Our target is an Actinomycetes protein containing an Activator of Hsp90 ATPase homologue 1/2-like C-terminal domain. The site is a surface built mostly of beta strands, where small hydrophobic side chains lie among polar and charged ones.

Here is the target: MPSTRVRRTLRAPRERVFRALTDPEAIATWRVPSGMAGAVHEYDARVGGRFRVSLTYDSPDRTGKSGAHTDTYHGYFAQIVPNERVVEVLEFETDDPTMRGEMTMSITLRNTDGGTALTAEHSGLPPGVDPVDNELGWNEALDRLALLVENP

And here is our starting design, a 67-residue minibinder: QLGSFNPKSLANVIEMVKKEIGDGDLDEIEKQQFIQLYDVALERYKDPEIQEKIKAQRKEFLDSLKQ

Predicted complex (target, then binder):
Amino acid sequence: MPSTRVRRTLRAPRERVFRALTDPEAIATWRVPSGMAGAVHEYDARVGGRFRVSLTYDSPDRTGKSGAHTDTYHGYFAQIVPNERVVEVLEFETDDPTMRGEMTMSITLRNTDGGTALTAEHSGLPPGVDPVDNELGWNEALDRLALLVENP
Amino acid sequence: QLGSFNPKSLANVIEMVKKEIGDGDLDEIEKQQFIQLYDVALERYKDPEIQEKIKAQRKEFLDSLKQ
């Protein structure tokens, strides 16, 4: 099963970073790949809580809007350890069999000199997801997270 | 149709978390959160066949904690 791991040191305390992991407005701001906009339909950040998020491409004018321009995923929170870890189990809403299946995303936070060491790990990536693209998208999202939490 | 709360995947999630923390030992908060997750699953899924699968996985997990 393919997996990816990305790391980032953030100049912010764990408490501020953790709030951005669990606040739906923050999620819609930072957890969005380049060229896309996020819409959070559900985000019940507690153990067993559900979430559903749509990512819509900033596409040029195309005739008709459809689910083909929007990637929607949903899932649940498997762990929420205050200021330390958020674990999600999620899947794409898709008819493409190469994109089906549950993925696990784990974000852990550790204190470090001057801030927070963040590790994001995805496992169980569907066959249609290129791990290199997944890491690139996560690095782009983490750039936005840094802007959000380091510049209050 | 089942939602995103798939009983088979919970065991896989637990194993993935154990590997991430390095020594495979869940702390007390992590143990309690997985127990809570199984309880939420039992509350949300009332189909008897699904209930039996969740109960079996929950028992296996609880037995693994009595190490």
């Amino acid at each position: 099963m393919p997996s990816t791991r990305v790391r980032r040191t953030l100049r912010a305390p764990r408490e501020r970073v953790f709030r951005a992991l669990t606040d739906p407005e923050a999620i819609a701001t930072w957890r969005v790949p380049s060229g896309m906009a996020g819409a959070v339909h559900e985000y019940d950040a507690r153990v067993g809580g559900r979430f559903r998020v749509s990512l819509t491409y900033d596409s040029p004018d195309r005739t008709g809007k459809s689910g083909a321009h929007t990637d929607t995923y949903h899932g649940y929170f498997a762990q929420i350890v205050p200021n330390e870890r958020v674990v999600e189990v999620l899947e794409f809403e898709t008819d493409d069999p190469t994109m089906r299946g549950e993925m696990t995303m784990s974000i852990t936070l550790r204190n470090t000199d001057g801030g927070t060491a963040l590790t994001a790990e995805h496992s169980g990536l569907p066959p249609g997801v290129d791990p290199v693209d997944n890491e690139l998208g996560w690095n782009e999202a983490l750039d936005r997270l840094a802007l959000l939490v380091e510049n209050p | 149709q089942l939602g995103s709360f798939n009983p088979k995947s919970l065991a896989n999630v637990i194993e993935m978390v154990k590997k991430e923390i390095g020594d495979g030992d869940l702390d007390e908060i992590e143990k309690q959160q997985f127990i809570q997750l199984y309880d939420v699953a039992l509350e949300r899924y009332k189909d008897p066949e699904i209930q039996e699968k969740i109960k079996a996985q929950r028992k296996e997990f609880l037995d693994s904690l009595k190490q």

The binder meets the site mainly through its first two helices. We compare each variant with the best design so far, which we call the reference. All structures and binding effects here are computed estimates, and only experiments could confirm them.

We begin with V13L, in helix 1, and predicted binding is about the same. Val13 rests on the target's Val89, while the longer leucine reaches its Ala78, Val87 and Thr104. The binder shifts, gaining some contacts but losing hydrogen bonds to target Glu102 and Ser106, so gains and losses may cancel. The start remains the reference.

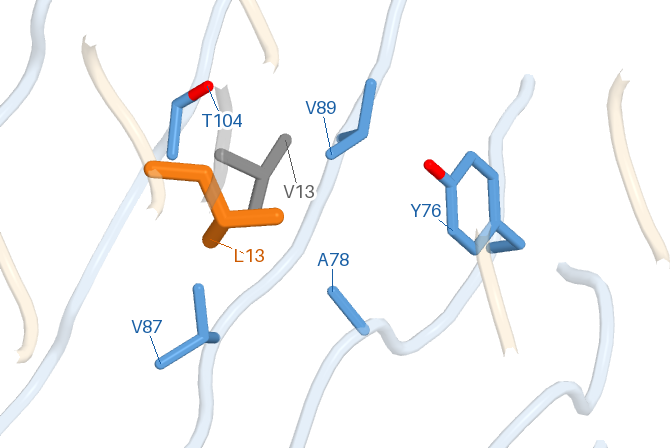
V13L, with the old side chain in gray, the new in orange, and target residues including Ala78, Val87, Val89 and Thr104 in blue. Only one of the repeated predictions is pictured each time, with dashes for its possible hydrogen bonds; some don't hold up in repeat predictions, and the text doesn't count them.

With E20H, further along helix 1, the modelled interface holds level. Histidine keeps the glutamate's hydrogen bond to target Ser106 and lies against target Glu121, where negative charges had been close together. Removing that likely repulsion brings no clear benefit, and the glutamate stays.

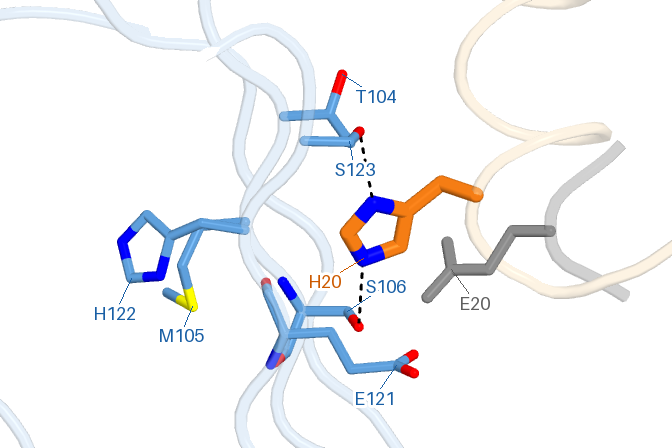
E20H near target Ser106 and Glu121, with the old binder overlaid on the new pose.

E30D, in helix 2, leaves predicted binding essentially unchanged. The shorter aspartate still forms a salt bridge with target Arg85 and a hydrogen bond to target Gln79. Either acid seems able to serve here, and the reference stands.

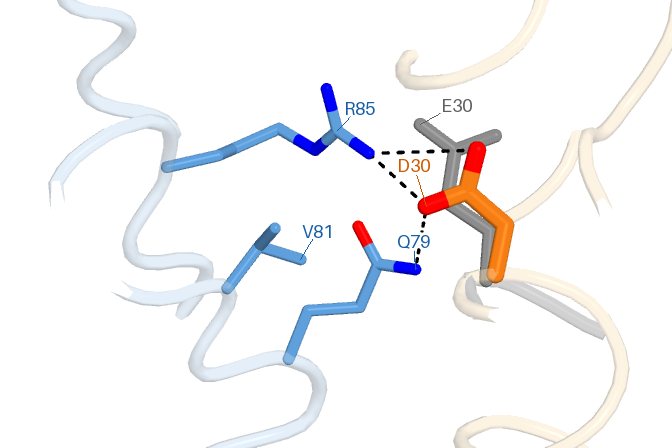
E30D with target Gln79, Val81 and Arg85.

The variant Q33F, also in helix 2, is far less likely to bind, by the model. Gln33 lies against target Val47 and hydrogen-bonds to the backbone of target Ile80. A phenylalanine side chain cannot make that bond, which may contribute, but the variant has no reliable placement from which to read new contacts.

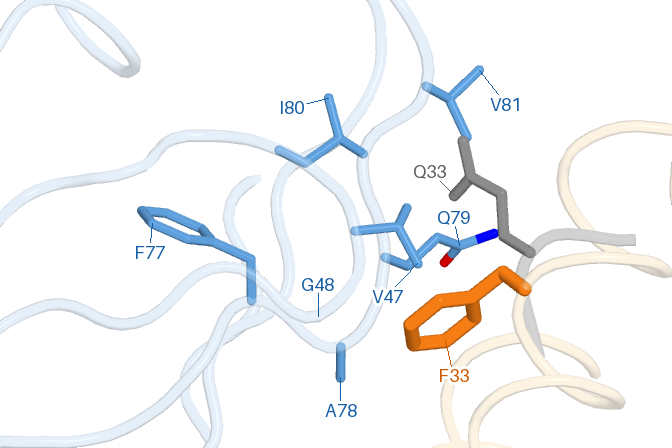
Q33F among target residues including Val47, Gln79, Ile80 and Val81.

For I29M, early in helix 2, the modelled interface is neither better nor worse. Isoleucine covers target Val81, and methionine does the same while extending to target Pro82. Both supply a hydrophobic surface, and the extra reach appears to add little.

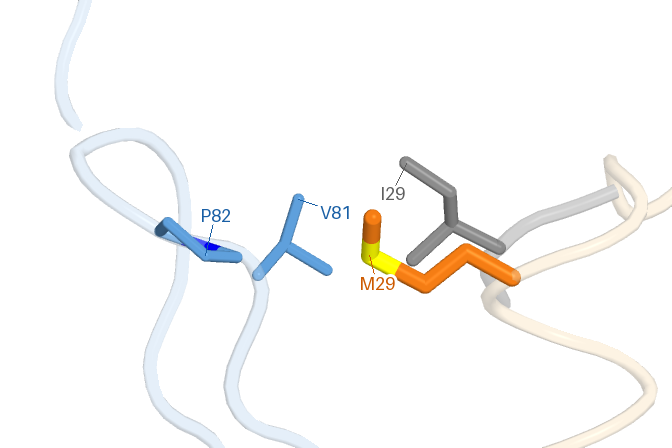
I29M beside target Val81 and Pro82.

Back at position 33, Q33Y makes predicted binding much weaker. Glutamine's contacts with target Val47 and Ile80 give way to a complex too uncertain to interpret. Tyrosine can form hydrogen bonds, but a hydroxyl at the tip of a rigid ring is probably a poor stand-in for a flexible amide.

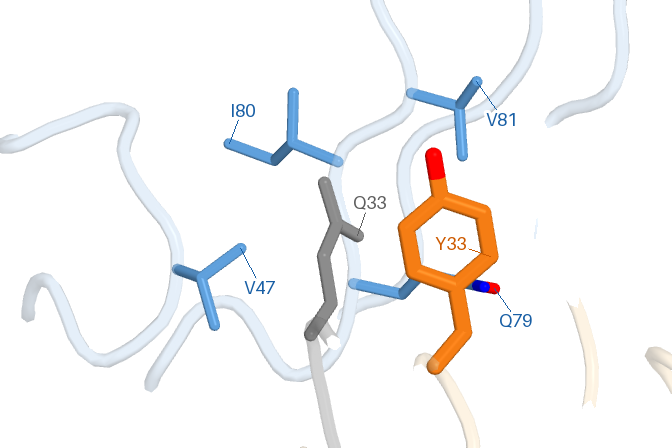
Q33Y with target Val47, Gln79, Ile80 and Val81.

Q33W is about as likely to bind as the reference, by the model. Tryptophan gives up glutamine's contacts with target Val47 and Ile80 and settles on target Gln79 and Val81. The binder moves, and its Asn6 now hydrogen-bonds to target Glu102. Bulk alone therefore cannot explain the other aromatic replacements; tryptophan may find a compensating arrangement that they do not. We keep Gln33.

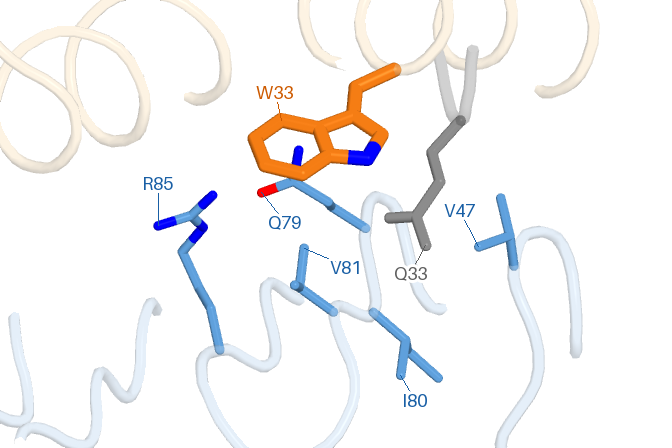
Q33W with target Val47, Gln79, Ile80, Val81 and Arg85.

Now take I21N, in helix 1: the modelled interface improves. Isoleucine only grazes target Arg85, whereas asparagine hydrogen-bonds to it, and an amide oxygen plausibly suits that charged group better than a hydrocarbon does. Other contacts change too, with binder Leu2 meeting target His74 and binder Glu20 losing its bond to target Ser106. This variant becomes the reference.

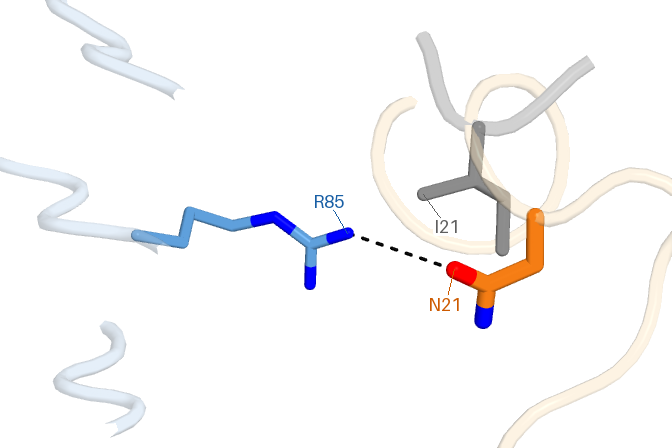
I21N beside target Arg85.

Predicted binding is weaker with N6R, in the loop before helix 1. Asparagine hardly reaches target Glu102. Arginine lies against it, yet no salt bridge appears despite the opposite charges. Meanwhile binder Leu2 loses its contact with target His74, which may be part of the cost. Asn6 stays.

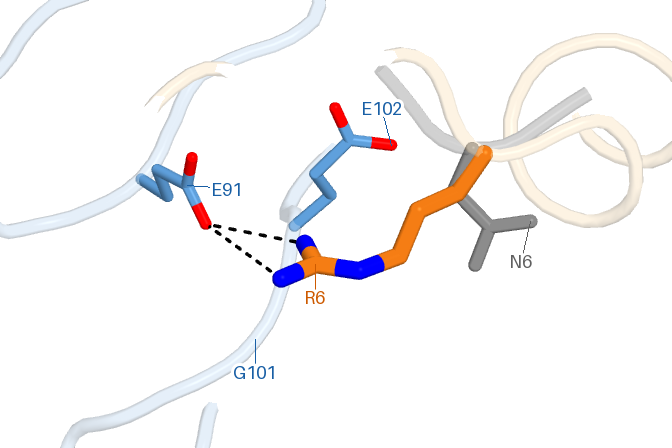
N6R near target Glu91, Gly101 and Glu102.

With V13A, in helix 1, predicted binding is much stronger. In the reference, valine presses on target Ala78 and Val87, while alanine only brushes that patch. Binder Met16 leaves target Val87 and gains contacts with target Glu121, His122 and Ser123. Since leucine earlier brought no gain, a reasonable inference is that a small side chain lets the helix seat itself more favorably. The reference now carries I21N and V13A.

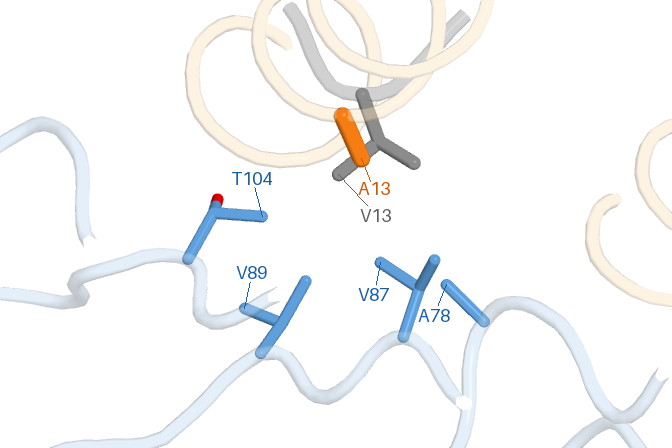
V13A facing target Ala78, Val87, Val89 and Thr104.

The replacement F34P, in helix 2, makes the modelled interface deteriorate sharply. Phe34 lies against target Gln79, and with proline the model cannot place the binder with confidence. Proline both removes the ring and lacks the backbone amide hydrogen that a helix uses, so either change could be responsible.

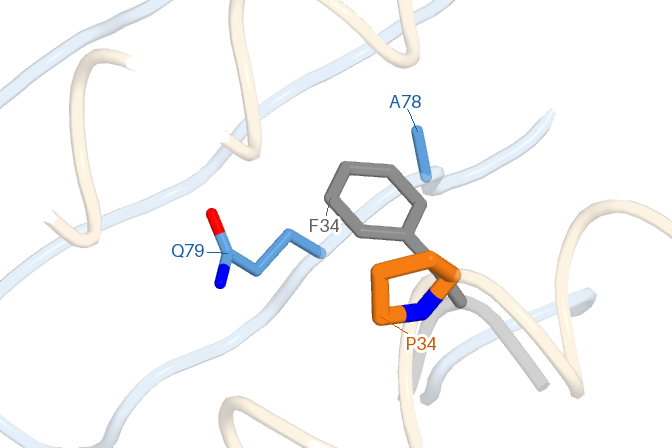
F34P with target Ala78 and Gln79.

L2V, in the binder's N-terminal loop, makes no real difference to predicted binding. Leucine touches target His74, while the shorter valine has no lasting contact. That interaction seems dispensable in this reference, which remains as it is.

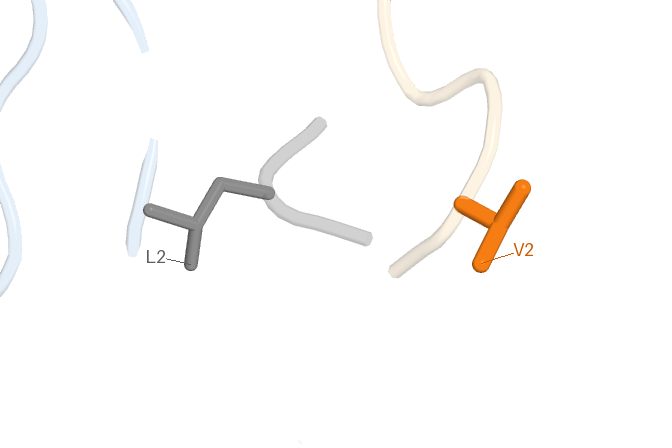
L2V, with the old binder overlaid on the new pose and no target residue near enough to draw.

Returning to helix 1, N21F is less likely to bind, by the model. Phenylalanine spreads over target Arg85, Ser106 and Thr108 but forfeits asparagine's hydrogen bond to Arg85. Binder Met16 also loses target His122 and Ser123. Taken with isoleucine, this suggests that a polar partner for the arginine is worth more than hydrophobic coverage. We retain Asn21.

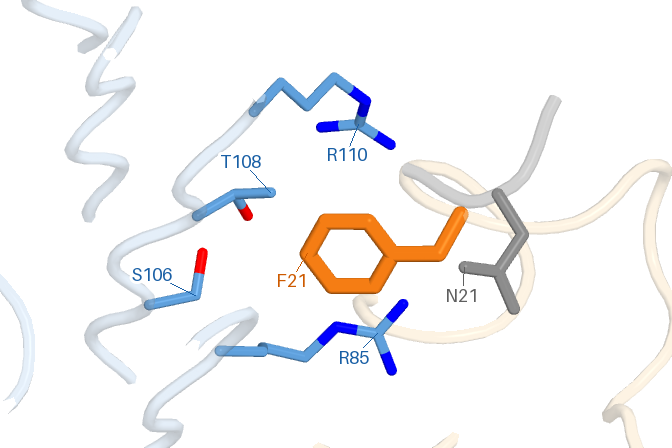
N21F with target Arg85, Ser106, Thr108 and Arg110.

M16R, in the same helix, gives far weaker predicted binding. Methionine lies across target Thr104, Ser106, Glu121, His122 and Ser123, whereas the arginine variant has no dependable pose. Those neighbors are polar, and one is acidic, but the spot may favor a flexible, uncharged chain over a larger charged group that is costly to strip of water.

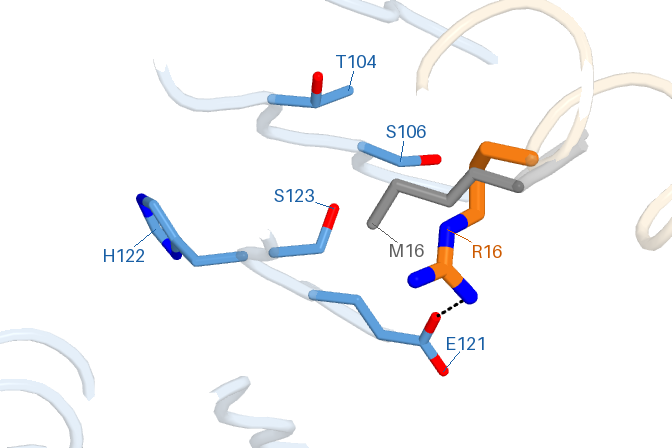
M16R among target Thr104, Ser106, Glu121, His122 and Ser123.

With F34S, in helix 2, the design is much less likely to bind, by the model. The ring that met target Gln79 is gone, and no trustworthy arrangement emerges. Serine distorts a helix less than proline does, so the two results together suggest that the large side chain itself matters, whether for the interface or for the binder's own fold.

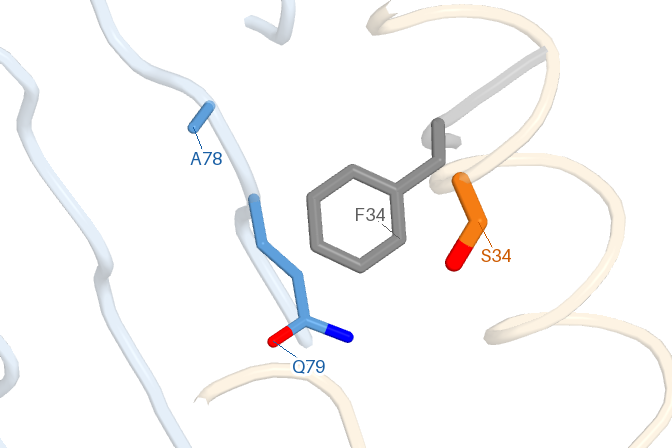
F34S with target Ala78 and Gln79.

Further along helix 2 comes A41F, and the modelled interface improves. Alanine makes no persistent contact, while phenylalanine reaches target Tyr76, presumably filling a gap with favorable aromatic packing. Binder Asn12 also gains hydrogen bonds to target Thr104 and Ser123, and binder Gln33 nestles against target Ile80. A41F joins the reference.

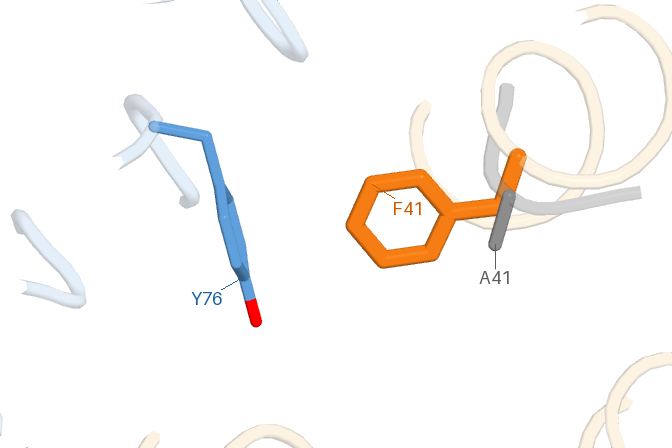
A41F beside target Tyr76.

Q57L, in helix 3, leaves predicted binding about where it was. Neither glutamine nor leucine makes a sustained contact with the target, which probably explains the indifference. The replacement is not carried forward.

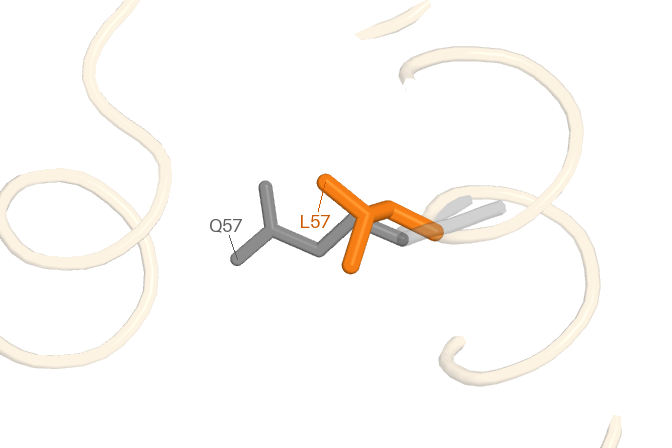
Q57L, with no target residue near enough to draw.

The best design overall thus combines V13A, I21N and A41F. Its predicted binding is far stronger than that of the start, and its interface is modelled with confidence.

Here is its sequence: QLGSFNPKSLANAIEMVKKENGDGDLDEIEKQQFIQLYDVFLERYKDPEIQEKIKAQRKEFLDSLKQ

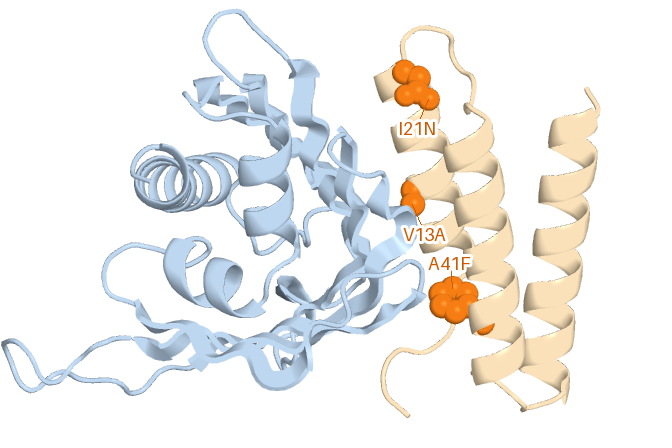
The whole final complex, with the target in pale blue, the binder in pale orange and the side chains that differ from the start as orange spheres.

So what does this target want from a binder? On helix 1, the predictions favor a small alanine at position 13, facing target Ala78 and Val87, and methionine at 16, stretching from target Thr104 to Ser123. Polar side chains flank them: binder Ser9 and Asn12 supply hydrogen bonds on one side, and binder Glu20 and Asn21 engage target Arg85 on the other.

On helix 2, they favor a hydrophobic residue at 29 for target Val81, an acid at 30 for target Arg85, and glutamine at 33 for the backbone of target Ile80, although tryptophan is tolerated in a shifted pose. Phenylalanine suits both 34, against target Gln79, and 41, where it shares target Tyr76 with binder Leu37.

The predictions argue against arginine at binder positions 6 and 16, bulky hydrophobic residues at 21, phenylalanine or tyrosine at 33, and proline or serine at 34. In the model, this surface rewards a small side chain where helix 1 crosses its hydrophobic patch, an aromatic one that can reach its Tyr76, and polar partners around its Arg85.